# Side-chain swaps in a minibinder against a ChsH2 zinc ribbon protein

The target is a ChsH2 rubredoxin-like zinc ribbon domain-containing protein from Pseudomonas.

Target sequence: MAFMIQQCAGCGQSSFPPRYCCPRCGEAQWQDVAAEAGRVAQATVVRARVGMAGGEHLHLASVELREGPVVIALTAGPLPPGTLVELAIDEQRRIVAQPACSDL

Starting minibinder: HNEMYMSEEEMKMHMNFFNTIEKNMDKMKMSEEMKKEHRKIKKMFKEAGGMKAAAEIMEEHLLKIARAL

Predicted complex (target, then binder):
């Protein structure tokens, strides 16, 4: 599912997460635009139950979108800073990122 | 519950990630409440020296920022 961010109908500024009014110009009208690409700024690994059942773990990356906003996305594995990624929404409505050079 | 510590590498990754979020709070559109919580959790984690119980709290905070809920 495509990852959608907001673009102000009045001034064109991209924003995420959704807001009721544009912080730049005050316009309340937004257009949805797909945020398809970004670059990894940093990555880490989190575990839901550290030290217990061995736990599941999640790879997170902070991603700088081409449009300017920064988001946290889930990745399949660790990604080095600077990696170009494609963004999408998973079934649990989480932002996911994968390397843009991959056909997977 | 074990009072074991995270590895040095894991602690470094978490701290780097937290610092990057702190540098990008405006671009991430974090609410003032979330910014305060982020700073509080960072301080708590540093003072705990990477204890796993403190890491759980930090990880839940990261998932909130990731909009996993």
């Amino acid at each position: 599912m495509a990852f959608m961010i907001q673009q102000c109908a009045g001034c064109g500024q991209s924003s995420f997460p959704p807001r009721y009014c544009c912080p730049r110009c005050g316009e309340a009208q937004w257009q949805d635009v797909a945020a398809e690409a970004g670059r990894v700024a940093q990555a880490t690994v989190v575990r839901a139950r550290v030290g217990m059942a061995g736990g599941e773990h999640l790879h997170l990356a902070s991603v700088e979108l081409r449009e300017g906003p920064v988001v946290i996305a889930l990745t399949a594995g660790p990604l080095p800073p600077g990696t170009l990624v494609e963004l999408a929404i998973d079934e649990q409505r989480r932002i996911v990122a994968q390397p843009a050079c991959s056909d997977l | 519950h074990n009072e074991m510590y995270m590895s040095e590498e894991e602690m470094k990754m978490h701290m780097n990630f937290f610092n990057t979020i702190e540098k990008n709070m405006d671009k991430m559109k974090m609410s003032e409440e979330m910014k305060k919580e982020h700073r509080k959790i960072k301080k708590m984690f540093k003072e705990a020296g990477g204890m796993k119980a403190a890491a759980e709290i930090m990880e839940e905070h990261l998932l909130k920022i990731a909009r996993a809920l």

Every structure here, and every effect on binding, is predicted by computation rather than measured.

## Step 1: H14S

Q: Would H14S, in the binder's first helix, tighten or loosen the grip on the target?

A: Loosen it, the prediction says. The comparison is always with the reference, the best design so far, which here remains the starting one. Binder H14 hydrogen-bonds to the target's T44 and the backbone of V45. Serine may be too short to reach that strand, but the variant cannot be placed reliably enough to tell.

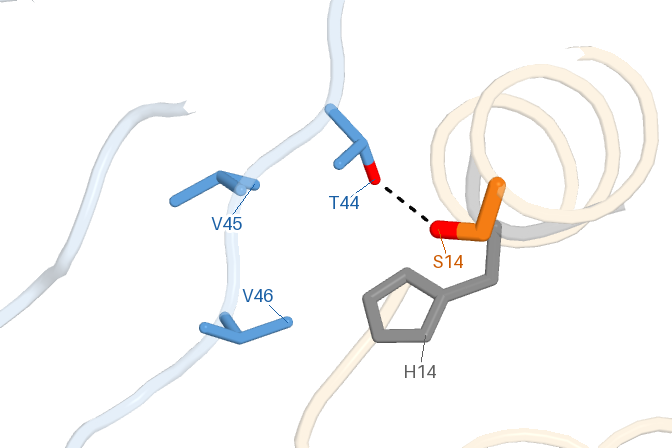
H14S, with the old side chain in gray, the new one in orange, and target T44, V45 and V46 in blue. These views use one predicted model apiece and draw its polar contacts as dashes; a bond that most other predictions lack is treated as absent in the text.

## Step 2: K27W and A66M

Q: Could K27W in helix 1, with A66M in helix 3, cost the binder some grip?

A: Yes, the modelled grip loosens, and neither swap is kept. Binder K27 lies against target V70, their backbones joined by a hydrogen bond, while binder A66 touches target I72. Added bulk may disturb this fit, though with paired swaps and an uncertain pose, neither can be singled out.

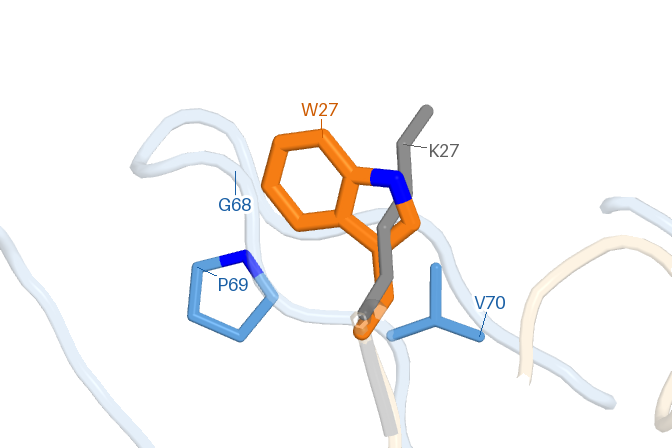
K27W near target G68, P69 and V70, with the variant overlaid on the earlier pose.

## Step 3: E10N

Q: Is E10N, in helix 1, an upgrade over the reference?

A: No, it's a predicted sideways move, so the reference stands. Binder E10 forms a salt bridge with target R47, whereas asparagine only grazes target T44 and V45. Either that bridge matters little, or a new one between binder K27 and target E64 makes up for it.

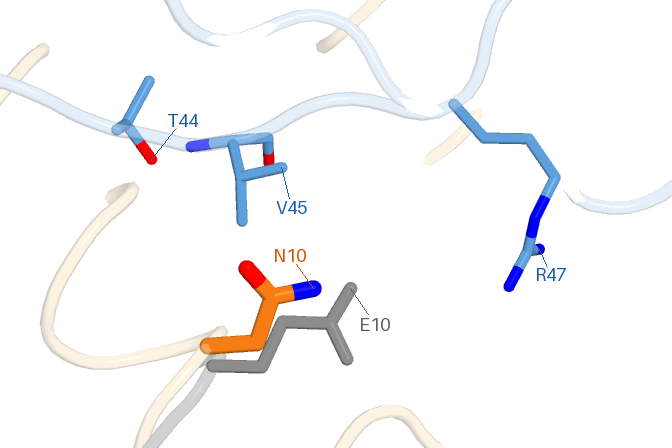
E10N beside target T44, V45 and R47.

## Step 4: M28F

Q: Would M28F, at the end of helix 1, tighten or loosen the grip?

A: Loosen it, as computed, and methionine stays. Binder M28 rests on the target's hydrophobic V70 and I72. A rigid ring may not fit where a flexible chain does, although no dependable pose emerges to confirm this.

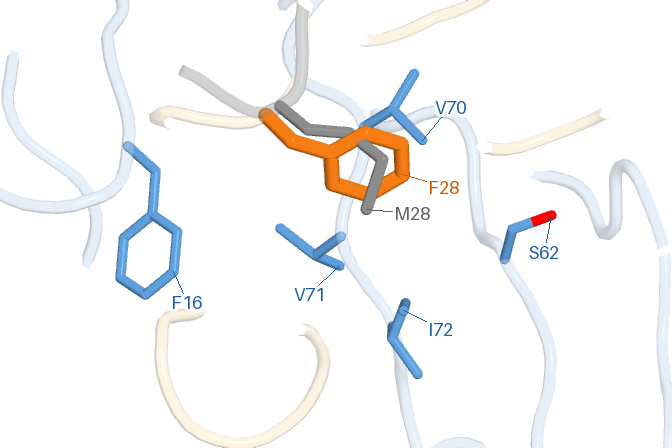
M28F superimposed on the earlier pose, near target F16, V70 and I72.

## Step 5: H14Y

Q: Could H14Y cost the binder some of its hold?

A: Yes, the predicted hold loosens greatly, and the swap is dropped. With histidine, the binder hydrogen-bonds to target T44 and V45; with tyrosine, its placement is uncertain. Since a smaller and a larger residue both fare worse, histidine's particular reach and geometry probably suit this strand.

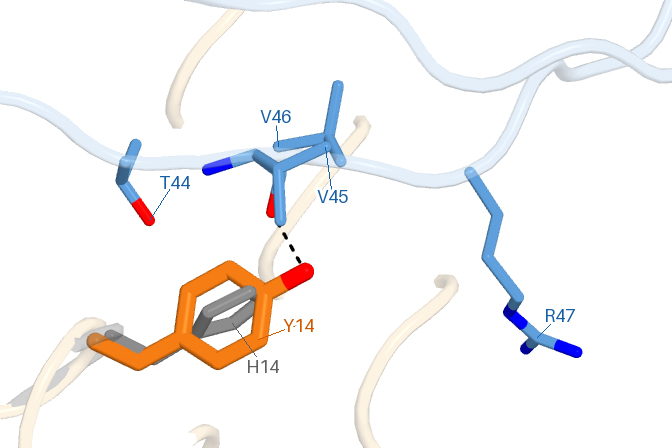
H14Y along the target stretch from T44 to R47.

## Step 6: E10W

Q: Is E10W an upgrade for binding?

A: No, it's a computed downgrade, so E10 remains. Tryptophan cannot form glutamate's salt bridge with target R47, and the variant has no trustworthy pose. Asparagine gives up the same bridge at no clear cost, so the large ring is the likelier problem.

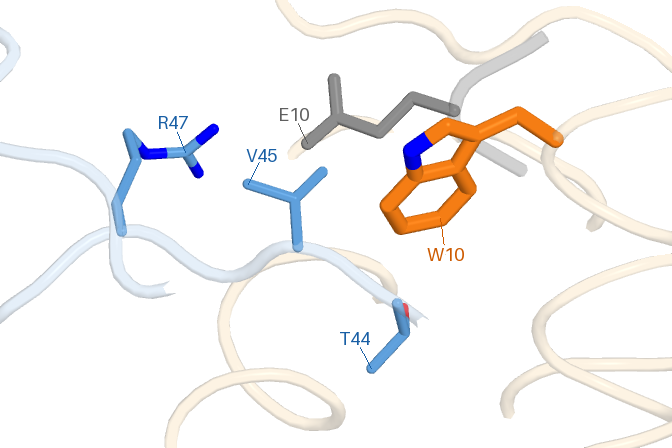
E10W with target T44, V45 and R47.

## Step 7: A66F

Q: Would A66F, late in helix 3, tighten or loosen the grip?

A: Tighten it, by prediction, and this becomes the reference. Binder A66 reaches only target I72, while phenylalanine also meets target L60, A73, L74 and R94. The ring seems to fill a largely hydrophobic patch that alanine leaves open, and the gain comes even though binder E10 loses its bridge to target R47. Methionine's earlier showing here is no clean comparison, since it comes with K27W.

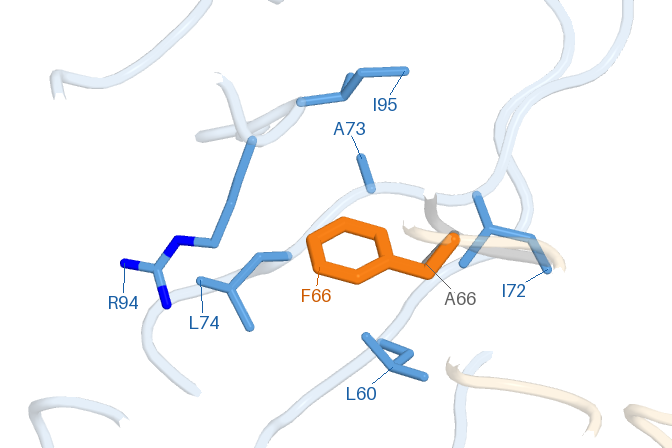
A66F among target L60, I72, A73, L74 and R94.

## Step 8: L69Q

Q: Could L69Q, at the binder's C-terminal tip, cost it some grip?

A: No, the modelled grip tightens greatly, and Q69 joins F66 in the reference. Leucine touches target F16. Glutamine keeps that contact, adds target I72 and I95, and hydrogen-bonds to the I72 backbone. Even a hydrophobic strand has polar backbone groups, and an amide that pairs with them plausibly anchors the binder's tail.

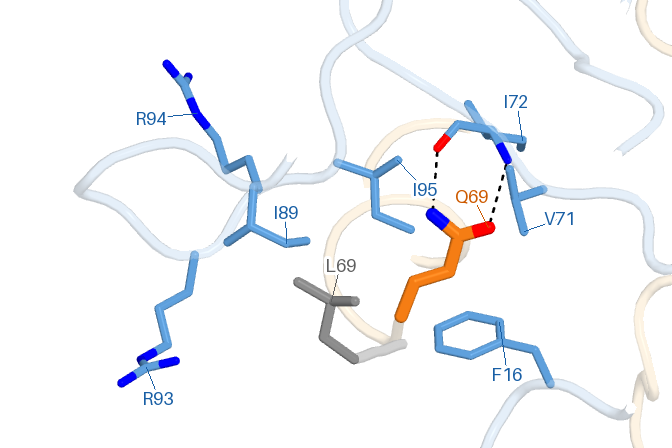
L69Q with target residues including F16, I72 and I95.

## Step 9: H14R and F17L

Q: Are H14R and F17L, together in helix 1, an upgrade over the reference?

A: No, they're a steep predicted downgrade, and both are discarded. Arginine keeps histidine's hydrogen bond to target T44 and adds one to the V45 backbone. Binder F17 spreads across target Q42, A43, T44, L60, A61, S62 and I72, but leucine retains only Q42 and T44. Binder M13, E59 and I65 also lose their respective contacts with target T44, R47 and I72. The missing ring is the natural suspect, though neither swap is tested alone.

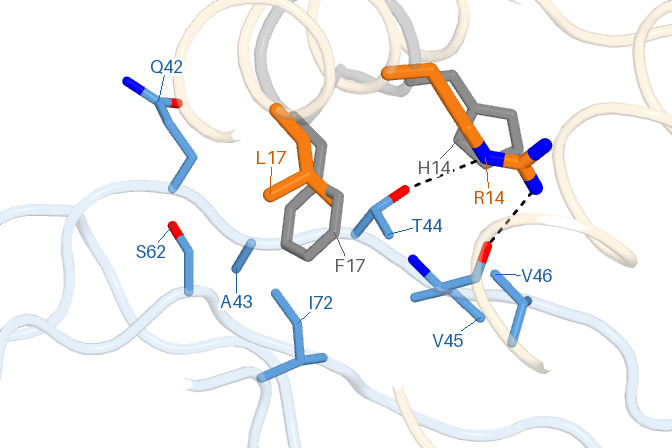
H14R and F17L with target Q42 through V46, S62 and I72.

## Step 10: E59P

Q: Would E59P, within helix 3, tighten or loosen the grip?

A: Loosen it sharply, in the prediction, so E59 stays. Glutamate leans on target V46 and hydrogen-bonds to the R47 backbone. Proline keeps only the contact with V46, which binder L62 now touches too. Proline also lacks the backbone NH that a helix relies on, so it may distort helix 3.

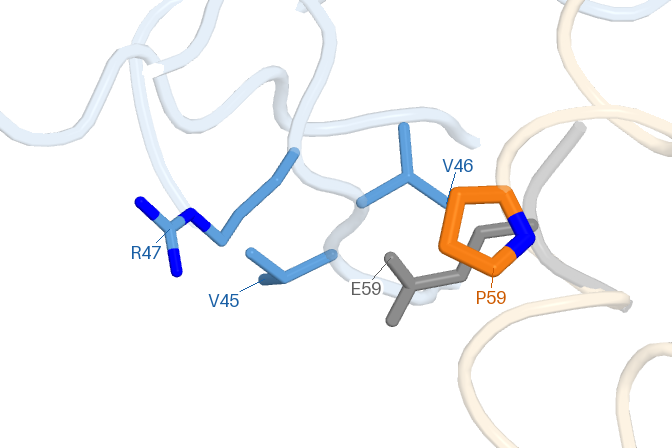
E59P opposite target V45, V46 and R47.

## Step 11: L63S and I65F

Q: Could L63S and I65F, both in helix 3, cost the binder some grip?

A: Yes, the computed grip loosens a great deal, and neither is carried forward. Binder L63 sits against target V46 and A48, whereas serine finds no lasting partner. Binder position 65 touches target I72 before and after. Elsewhere, binder F66 loses target A73, binder Q69 loses target F16, and binder K29 shifts from target P17 to S15, F16 and R19. Lost hydrophobic contact, added bulk or both could be unseating the helix.

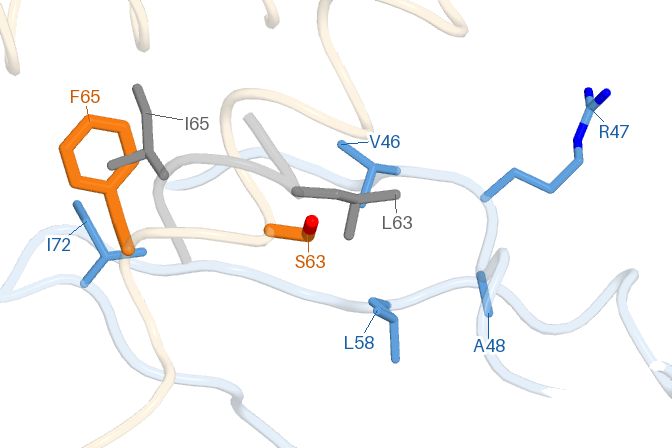
L63S and I65F near target V46, A48, L58 and I72.

## Step 12: K29G

Q: Is K29G, in the loop after helix 1, an upgrade?

A: Yes, it's a predicted upgrade, and G29 enters the reference. Lysine rests on target P17, while glycine merely brushes F16 and P17. Farther off, binder E56 gains contact with target R49. The local contacts don't explain the gain; perhaps the loop settles more easily without a long, charged side chain.

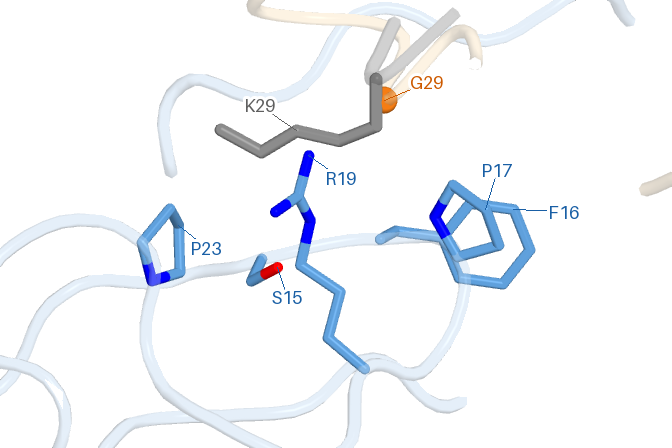
K29G beside target S15, F16, P17 and R19.

## Step 13: F18M and T20D

Q: Would F18M with T20D, both in helix 1, tighten or loosen the grip?

A: Tighten it, as modelled, and both pass into the reference. Binder position 18 has no consistent target contact with either residue. At position 20, aspartate keeps threonine's contact with target Q42 and adds a hydrogen bond to target S62, despite the like charge of target E64 nearby. That bond may help, or methionine may act through the binder's own fold, so the credit stays with the pair.

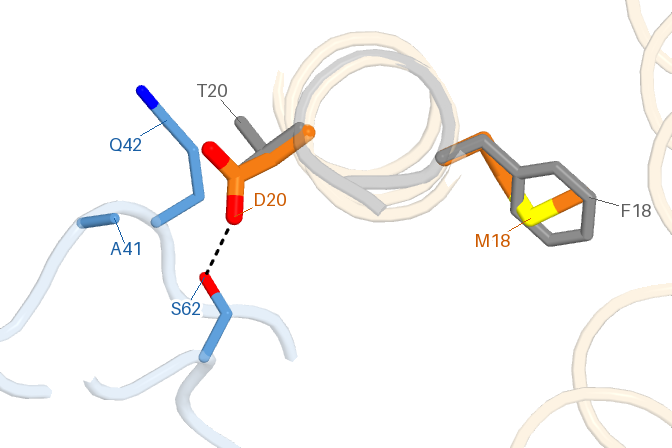
F18M and T20D with target A41, Q42 and S62.

## Step 14: D20K

Q: Could reversing the charge with D20K cost the binder some grip?

A: No, the expected grip stays about as before, and D20 is retained. Lysine lies against target A41 and Q42, giving up the hydrogen bond to S62 but also removing the negative charge near E64. These effects may roughly cancel.

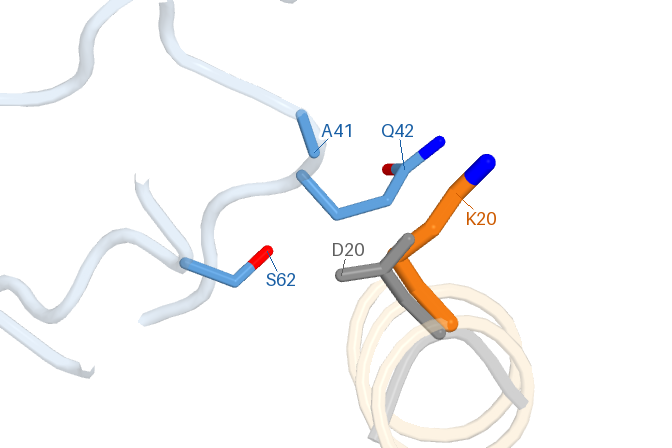
D20K next to target A41, Q42 and S62.

## Step 15: E59N

Q: Is E59N, in helix 3, an upgrade over the reference?

A: No, it's a sideways move in the prediction, and the reference is unchanged. Like proline, asparagine keeps the contact with target V46 and loses the hydrogen bond to the R47 backbone. That bond therefore looks dispensable, which points to helix disruption as the reason for proline's large penalty.

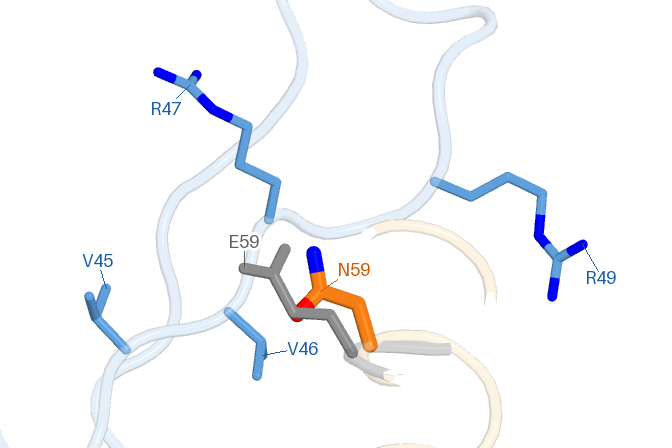
E59N with target V45, V46, R47 and R49.

## Step 16: G29S

Q: Would G29S, in the binder's loop, tighten or loosen the grip?

A: Neither, likely: predicted binding is about the same, and G29 stays. Glycine skims target F16 and P17, while serine hydrogen-bonds to the F16 backbone. Such a bond may do little more than replace one to water, and either small residue seems to suit this loop.

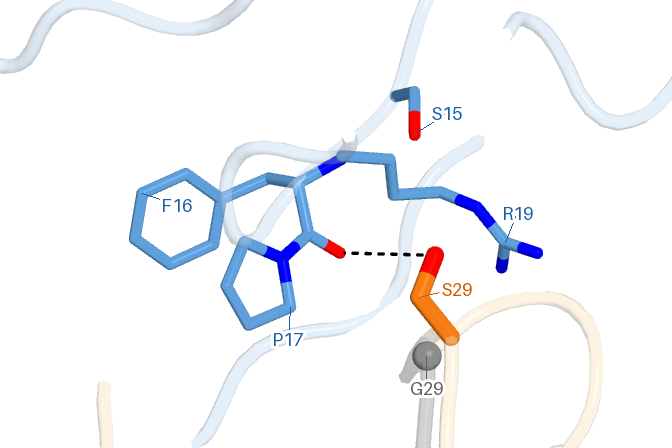
G29S near target S15, F16, P17 and R19.

## What this target wants from a binder

The best design of the series carries F18M, T20D, K29G, A66F and L69Q, and its predicted binding is far better than that of the start.

Final sequence: HNEMYMSEEEMKMHMNFMNDIEKNMDKMGMSEEMKKEHRKIKKMFKEAGGMKAAAEIMEEHLLKIFRAQ

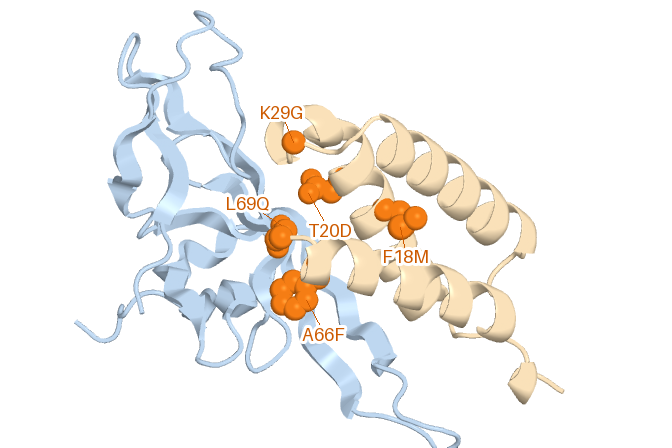
The whole final complex, with the target in pale blue, the binder in pale orange and side chains that differ from the start as orange spheres.

The predictions favor hydrophobic cover for the target's strands, especially around L60, V70 and I72. Aromatic rings at binder positions 17 and 66 provide broad contact, supported by I21 and a flexible M28, while binder L62 and L63 cover target V46.

They also favor well-placed polar groups: histidine at binder position 14 for target T44, and glutamine at 69 for the backbone of target I72. A small residue, glycine or serine, suits binder position 29. M18 and D20 are favored as a pair, although lysine serves about as well at 20, and asparagine can stand in for glutamate at 10 or 59.

On the binder, the predictions disfavor proline at 59, serine or tyrosine at 14, tryptophan at 10 and phenylalanine at 28. They also weigh against K27W with A66M, H14R with F17L, and L63S with I65F, each judged only as a pair.